# A nanobody interface on a Bacillaceae antibiotic biosynthesis monooxygenase

A helical tryptophan marks the binding site on the target, an antibiotic biosynthesis monooxygenase from Bacillaceae. The starting nanobody sets its CDR3 loop against this residue, near a cluster of phenylalanines. All structures and binding outcomes described here are computed, not measured.

Target sequence: MIITTFRIAVPEENAVGFEQKFSNRSKLVDQAPGFISFKLLKTKTTAGLEYILLTEWESREDHENWVRSRAHSKIHEAKTHNPLPGGITEVFEIICN

Starting nanobody: QVQLVESGGGLVQAGGSLRLSCVVSGSDADLDNMGWYRQAPGKQRELVAAIISETFTKYVDSVKGRFTISKDNAKKTVYLQMNSLKPEDTADYFCNLFDLLAQGADVWGQGTQVTVSS

Numbering is sequential along each chain and follows no antibody scheme. Substitutions are always in the binder, and each variant is compared with the baseline, the best design up to that point.

## CDR2 and the flanks of CDR3

Variant L97P replaces a CDR3 leucine that has no stable contact with the target. Predicted affinity is much lower than for the starting design. Proline makes no contact either, but binder L101 loses its backbone hydrogen bond to target W66, and binder D30 and D32 lose their links to target K21. Proline restricts the backbone and lacks an amide hydrogen, so it may distort the loop.

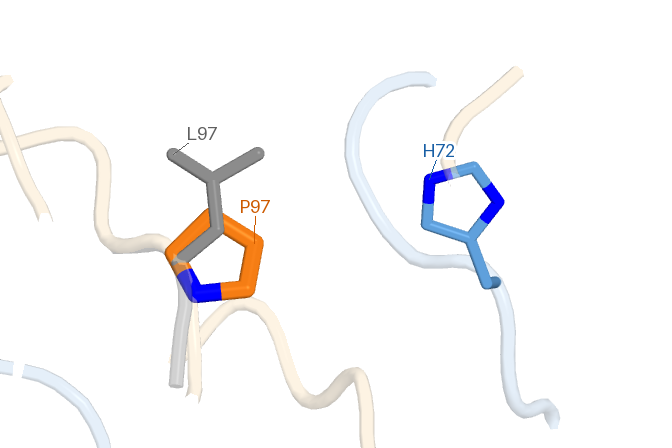
L97P near target H72, with the old side chain in gray, the new one in orange and target residues in blue. Here and below, any dashes link polar atoms that lie close in one sampled model; the text counts only contacts that most of the models share.

In S53N+D99S+D106G, the original S53 grazes target G17, F18 and K21, D99 forms a salt bridge with target R70, and D106 has no persistent partner. Modelled binding rises, and this variant becomes the baseline. N53 hydrogen-bonds to the backbone of target F18 and lies against F18, K21 and F22. S99 still touches R70, while G106 skims R70 and A71. Binder D32 and E54 replace D30 as salt-bridge partners of K21. The longer reach of asparagine may help, although no substitution is tested alone.

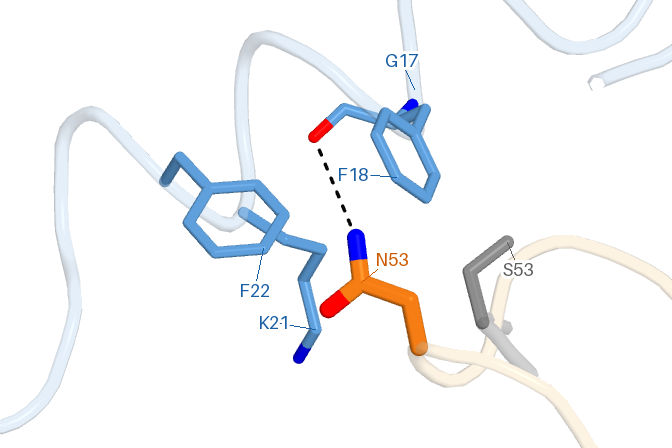
S53N with target G17, F18, K21 and F22.

L31Y changes a CDR1 leucine that does not engage the target. With it, binding is expected to improve, and the tyrosine is carried forward. Y31 rests against target R70 and hydrogen-bonds to its backbone, while binder D30 gains a salt bridge with R70 and contact with target L28. A ring tipped with a hydroxyl can supply both surface contact and a hydrogen bond, which plausibly anchors CDR1.

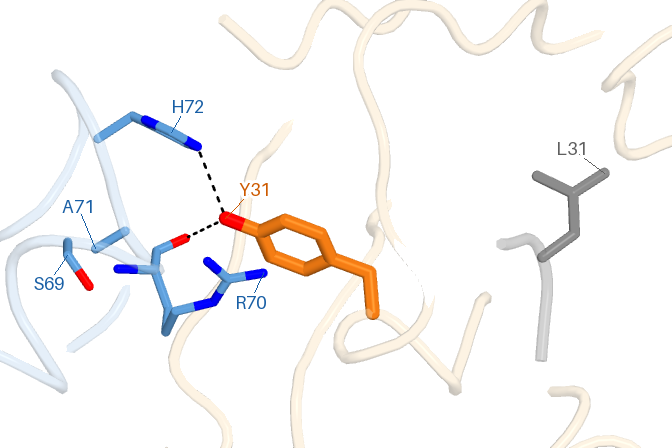
L31Y with target S69, R70, A71 and H72, the old binder overlaid on the new pose.

A29T+G106Y alters two lightly engaged residues, A29 beside target S26 and G106 beside target R70 and A71. Under this pair, predicted binding is far worse. T29 finds no partner, whereas Y106 contacts target N82 and L84 and hydrogen-bonds to the backbone of P83 and L84. The binder repositions, and its D30 and Y31 lose their bonds to R70. The new contacts may come at the expense of the CDR1 anchor.

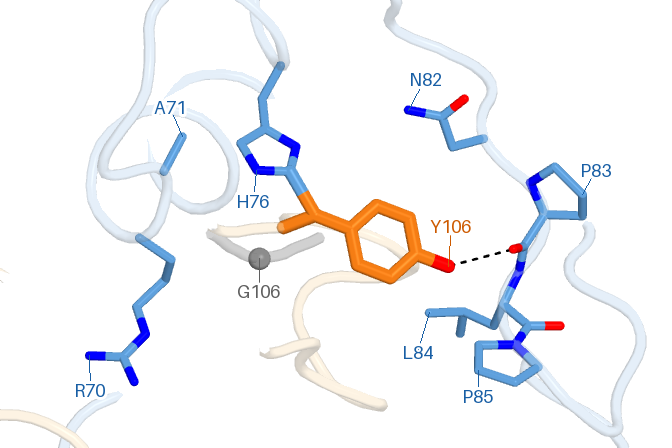
G106Y with target R70, A71 and the N82–P85 loop.

## CDR1 and the neighboring loops

D32N removes the charge from a residue that only brushes target F22. The target is predicted to find this variant a looser partner. N32 sits marginally against target K21, and the bonds from binder D30 and Y31 to target R70 disappear. As aspartate and asparagine are similar in size, the charge may help to position CDR1.

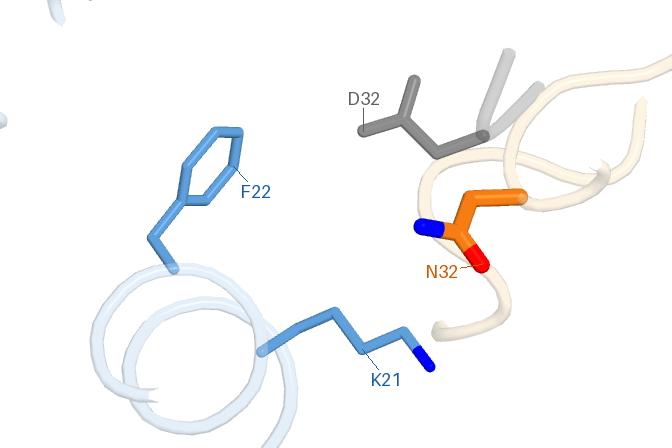
D32N with target K21 and F22.

Variant F56Q+F98M+G106R replaces F56, which covers target V10, P11, N14 and F18; F98, which meets target P83 and L84; and the lightly engaged G106. Computed affinity is much lower. Q56 retains only P11, M98 turns to target F6, and R106 reaches L84 and the P85 backbone. The binder settles differently, again losing the CDR1 bonds to target R70. Reduced aromatic coverage and added bulk at 106 are both plausible causes.

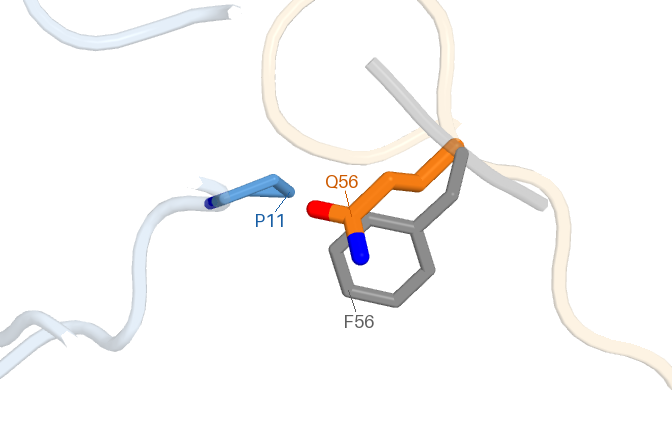
F56Q with target P11, the old binder overlaid on the new pose.

In N96G+F98Y+A105G, the original N96 grazes target P83, F98 contacts P83 and L84, and A105 touches target V67. Modelled binding drops sharply. G96 makes no contact, Y98 lies along L84 and P85, and G105 only skims the target helix. Binder I52 leaves L84, and binder K58 loses its hydrogen bond to the P85 backbone. The added glycines may leave CDR3 too flexible, though a cost from the tyrosine cannot be excluded.

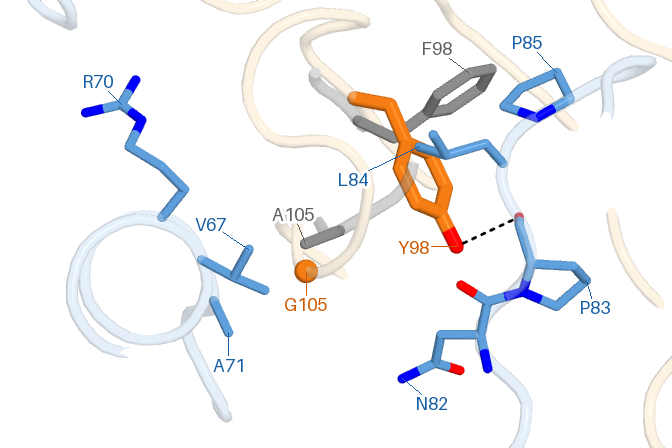
F98Y and A105G with target V67, R70, A71 and N82–P85.

A29S+N33S changes A29, just within reach of target S26, and N33, which now has no stable partner. Binding is expected to improve with this pair, which joins the baseline. S29 hydrogen-bonds to S26, and binder D28 gains contact with target L28, while S33 remains unengaged. A small hydroxyl appears well matched to this polar loop, but an indirect contribution from S33 is possible.

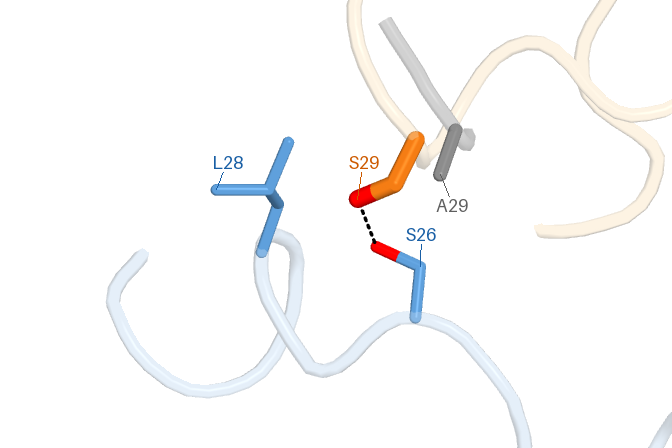
A29S with target S26 and L28.

## CDR1 and the CDR3 tip

D28E+L101M+G106M replaces D28, which touches target L28 and pairs with R70; L101, which contacts target F22 and F38 and makes a backbone hydrogen bond to W66; and G106, at the edge of target R70 and A71. Under these substitutions, predicted binding is far worse. E28 disengages, M101 keeps both phenylalanines but lacks the hydrogen bond, and M106 gains little. The loss of polar links in both loops may account for the result.

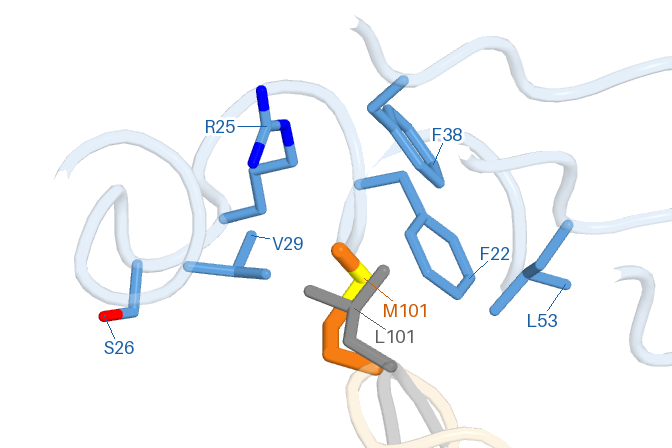
L101M with target F22, R25, S26, V29, F38 and L53.

Y31L+S99D+Q103Y restores the starting residues at two positions facing target R70. It also replaces Q103, which hydrogen-bonds to the backbone of target T5 and contacts F6 and T89. The target is predicted to find this a much looser partner. D99 regains its salt bridge, and Y103 keeps the glutamine's contacts while adding target T4 and H63. L31, however, only grazes R70 and H72, and binder S29 releases target S26. Weakened CDR1 contacts may outweigh the CDR3 gains.

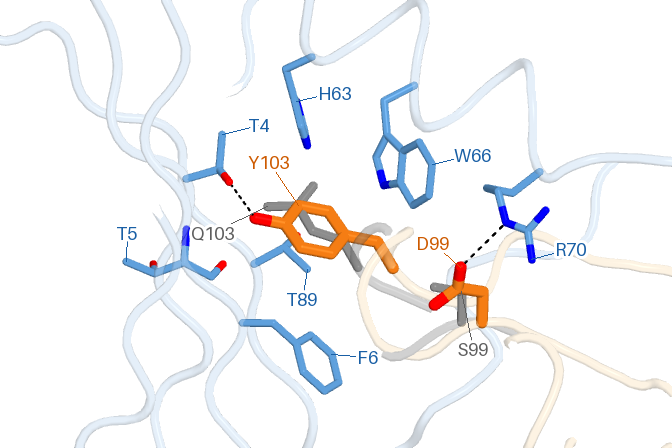
Q103Y and S99D with target T4, T5, F6, H63, W66, R70 and T89.

Variant Y31W+N53T+L100G changes Y31 at target R70, N53 at target F22, and L100, which nestles among target F6, I8, F18 and F22. Computed affinity is much lower. The binder moves, W31 has no lasting contact, T53 skims target G17 and F18, and G100 hardly reaches F22. Vacating a hydrophobic pocket is probably costly, but that cost is not separated from the other changes.

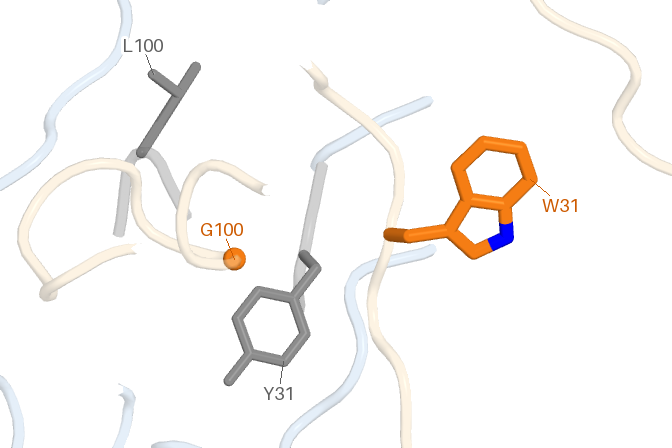
L100G and Y31W, with the old binder overlaid on the new pose and no target residue near enough to be drawn.

Y31W alone replaces the tyrosine that lies against target R70 and bonds to its backbone. Modelled binding drops steeply. W31 contacts target H72 instead, and binder D28, S29 and D30 lose contacts with target L28, S26 and W66, respectively. Since leucine is also less favorable here, hydrophobic bulk seems insufficient; the shape and hydroxyl of tyrosine probably matter.

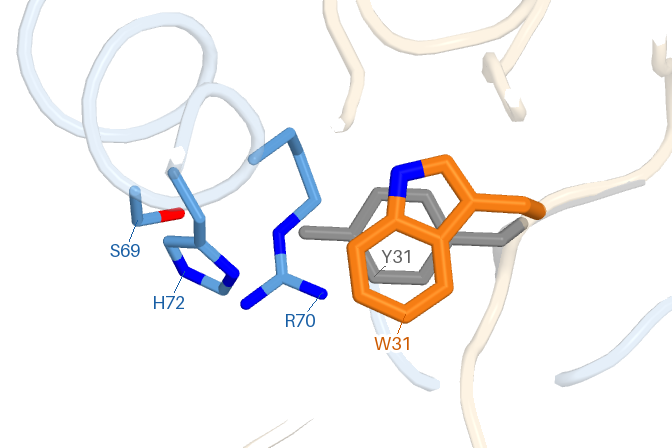
Y31W with target S69, R70 and H72.

D28I+A105L removes the aspartate that engages target L28 and R70 and enlarges an alanine lying loosely beside target V67, R70 and A71. With both introduced, binding is expected to weaken greatly. I28 makes no contact. L105 meets V67, but binder A102 and D30 lose target W66. Isoleucine cannot form the salt bridge, and leucine may crowd CDR3 against the helix.

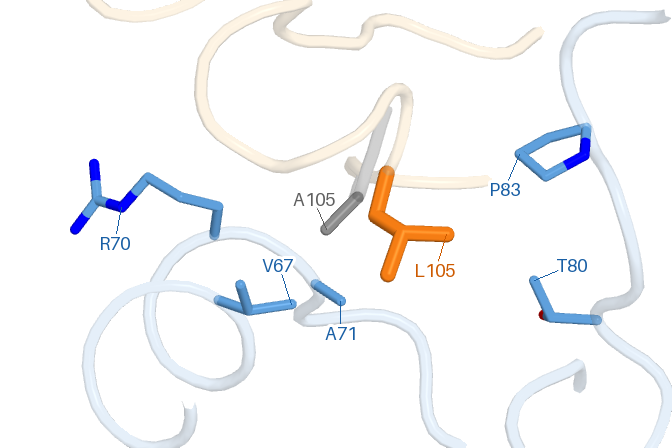
A105L with target V67, R70, A71, T80 and P83.

## Contacts across the three loops

In E54Y+L101Y+G104M, the original E54 pairs with target K21, L101 contacts target F22, F38 and W66, and G104 grazes target F6 and P83. Under this combination, predicted binding is far worse. Y54 only brushes K21. Y101 extends to target R25, V29 and D30 but lacks the W66 hydrogen bond, and M104 meets target V67 and R70. Binder D28 also loses its salt bridge, so the larger side chains apparently fail to compensate for the polar links lost.

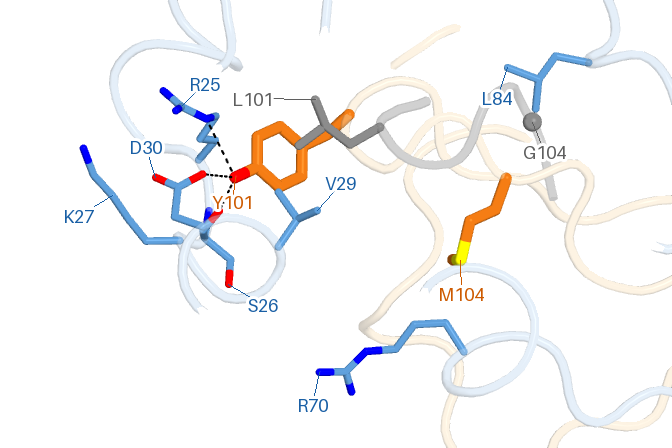
L101Y and G104M with target R25, S26, V29, D30, R70 and L84.

D28E alone lengthens the acidic residue that engages target L28 and R70. The target is predicted to find it a looser partner. E28 holds neither contact, and the bond from binder S29 to target S26 is lost. Charge alone therefore seems insufficient, and the shorter reach of aspartate may be needed. The penalty is smaller than for D28E+L101M+G106M, suggesting an additional cost from one or both methionines.

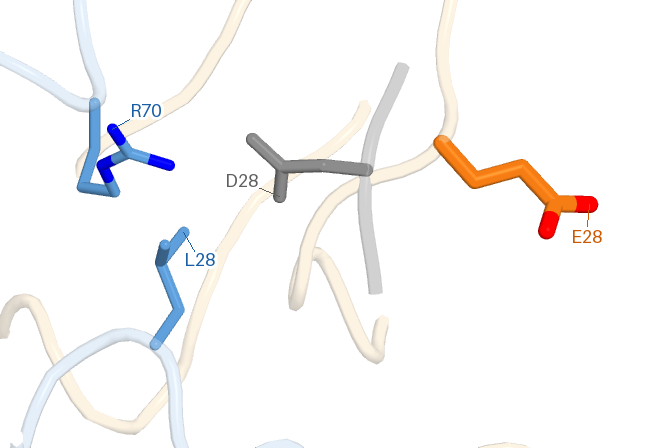
D28E with target L28 and R70.

Variant I52F+A102F enlarges I52, which contacts target L84, and A102, which sits against target W66 and R70. Computed affinity is much lower. F52 reaches target I8 and P85 and makes a backbone hydrogen bond to K21, while F102 keeps W66 but not R70. Binder N53 leaves target F22, and CDR1 loses contacts. One or both rings may be too large for the existing fit.

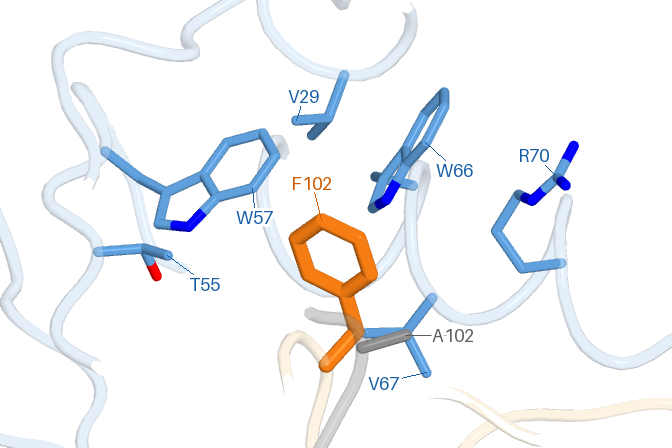
A102F with target V29, T55, W57, W66, V67 and R70.

Q103A shortens the glutamine that bonds to the backbone of target T5 and lies against F6 and T89. Modelled binding drops. A103 only skims F6 and T89, and the hydrogen bond is gone, suggesting that alanine is too short to engage these strands. Binder D28 and S29 also lose contacts, which the local change does not explain.

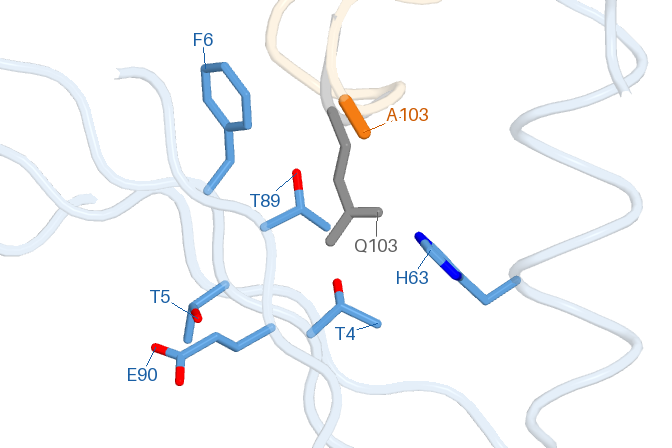
Q103A with target T4, T5, F6, H63, T89 and E90.

## The interface as a whole

The best design carries A29S+L31Y+N33S+S53N+D99S+D106G. It is predicted to bind far better than the starting nanobody, and its interface is modelled with confidence.

Final nanobody: QVQLVESGGGLVQAGGSLRLSCVVSGSDSDYDSMGWYRQAPGKQRELVAAIINETFTKYVDSVKGRFTISKDNAKKTVYLQMNSLKPEDTADYFCNLFSLLAQGAGVWGQGTQVTVSS

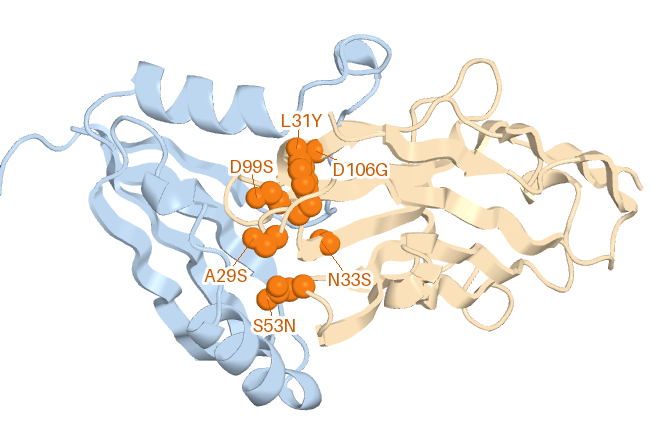
The final complex, with the target in pale blue, the binder in pale orange and side chains that differ from the start as orange spheres.

The predictions favor a binder that surrounds target R70 with short acidic side chains at 28 and 30 and a tyrosine at 31, alongside a serine at 29 for target S26. Single substitutions support D28 and Y31, as well as D32 and Q103, the latter reaching the backbone of target T5.

The remaining preferences rest on modelled contacts and combined substitutions. Binder leucines at 100 and 101 fill the hydrophobic patch around target F18, F22 and F38, with a small A102 beside target W66. In CDR2, N53 meets target F22, acidic E54 pairs with target K21, and aromatic F56 covers target V10, P11, N14 and F18. Binder I52 and K58 hold target L84 and P85.

The predictions disfavor proline at 97, glutamate at 28, and leucine or tryptophan at 31. Bulky residues at 102 and 104–106 also appear only in poorer variants, although never alone. Above all, they favor preserving the CDR1 network around target R70 over adding contacts that displace it.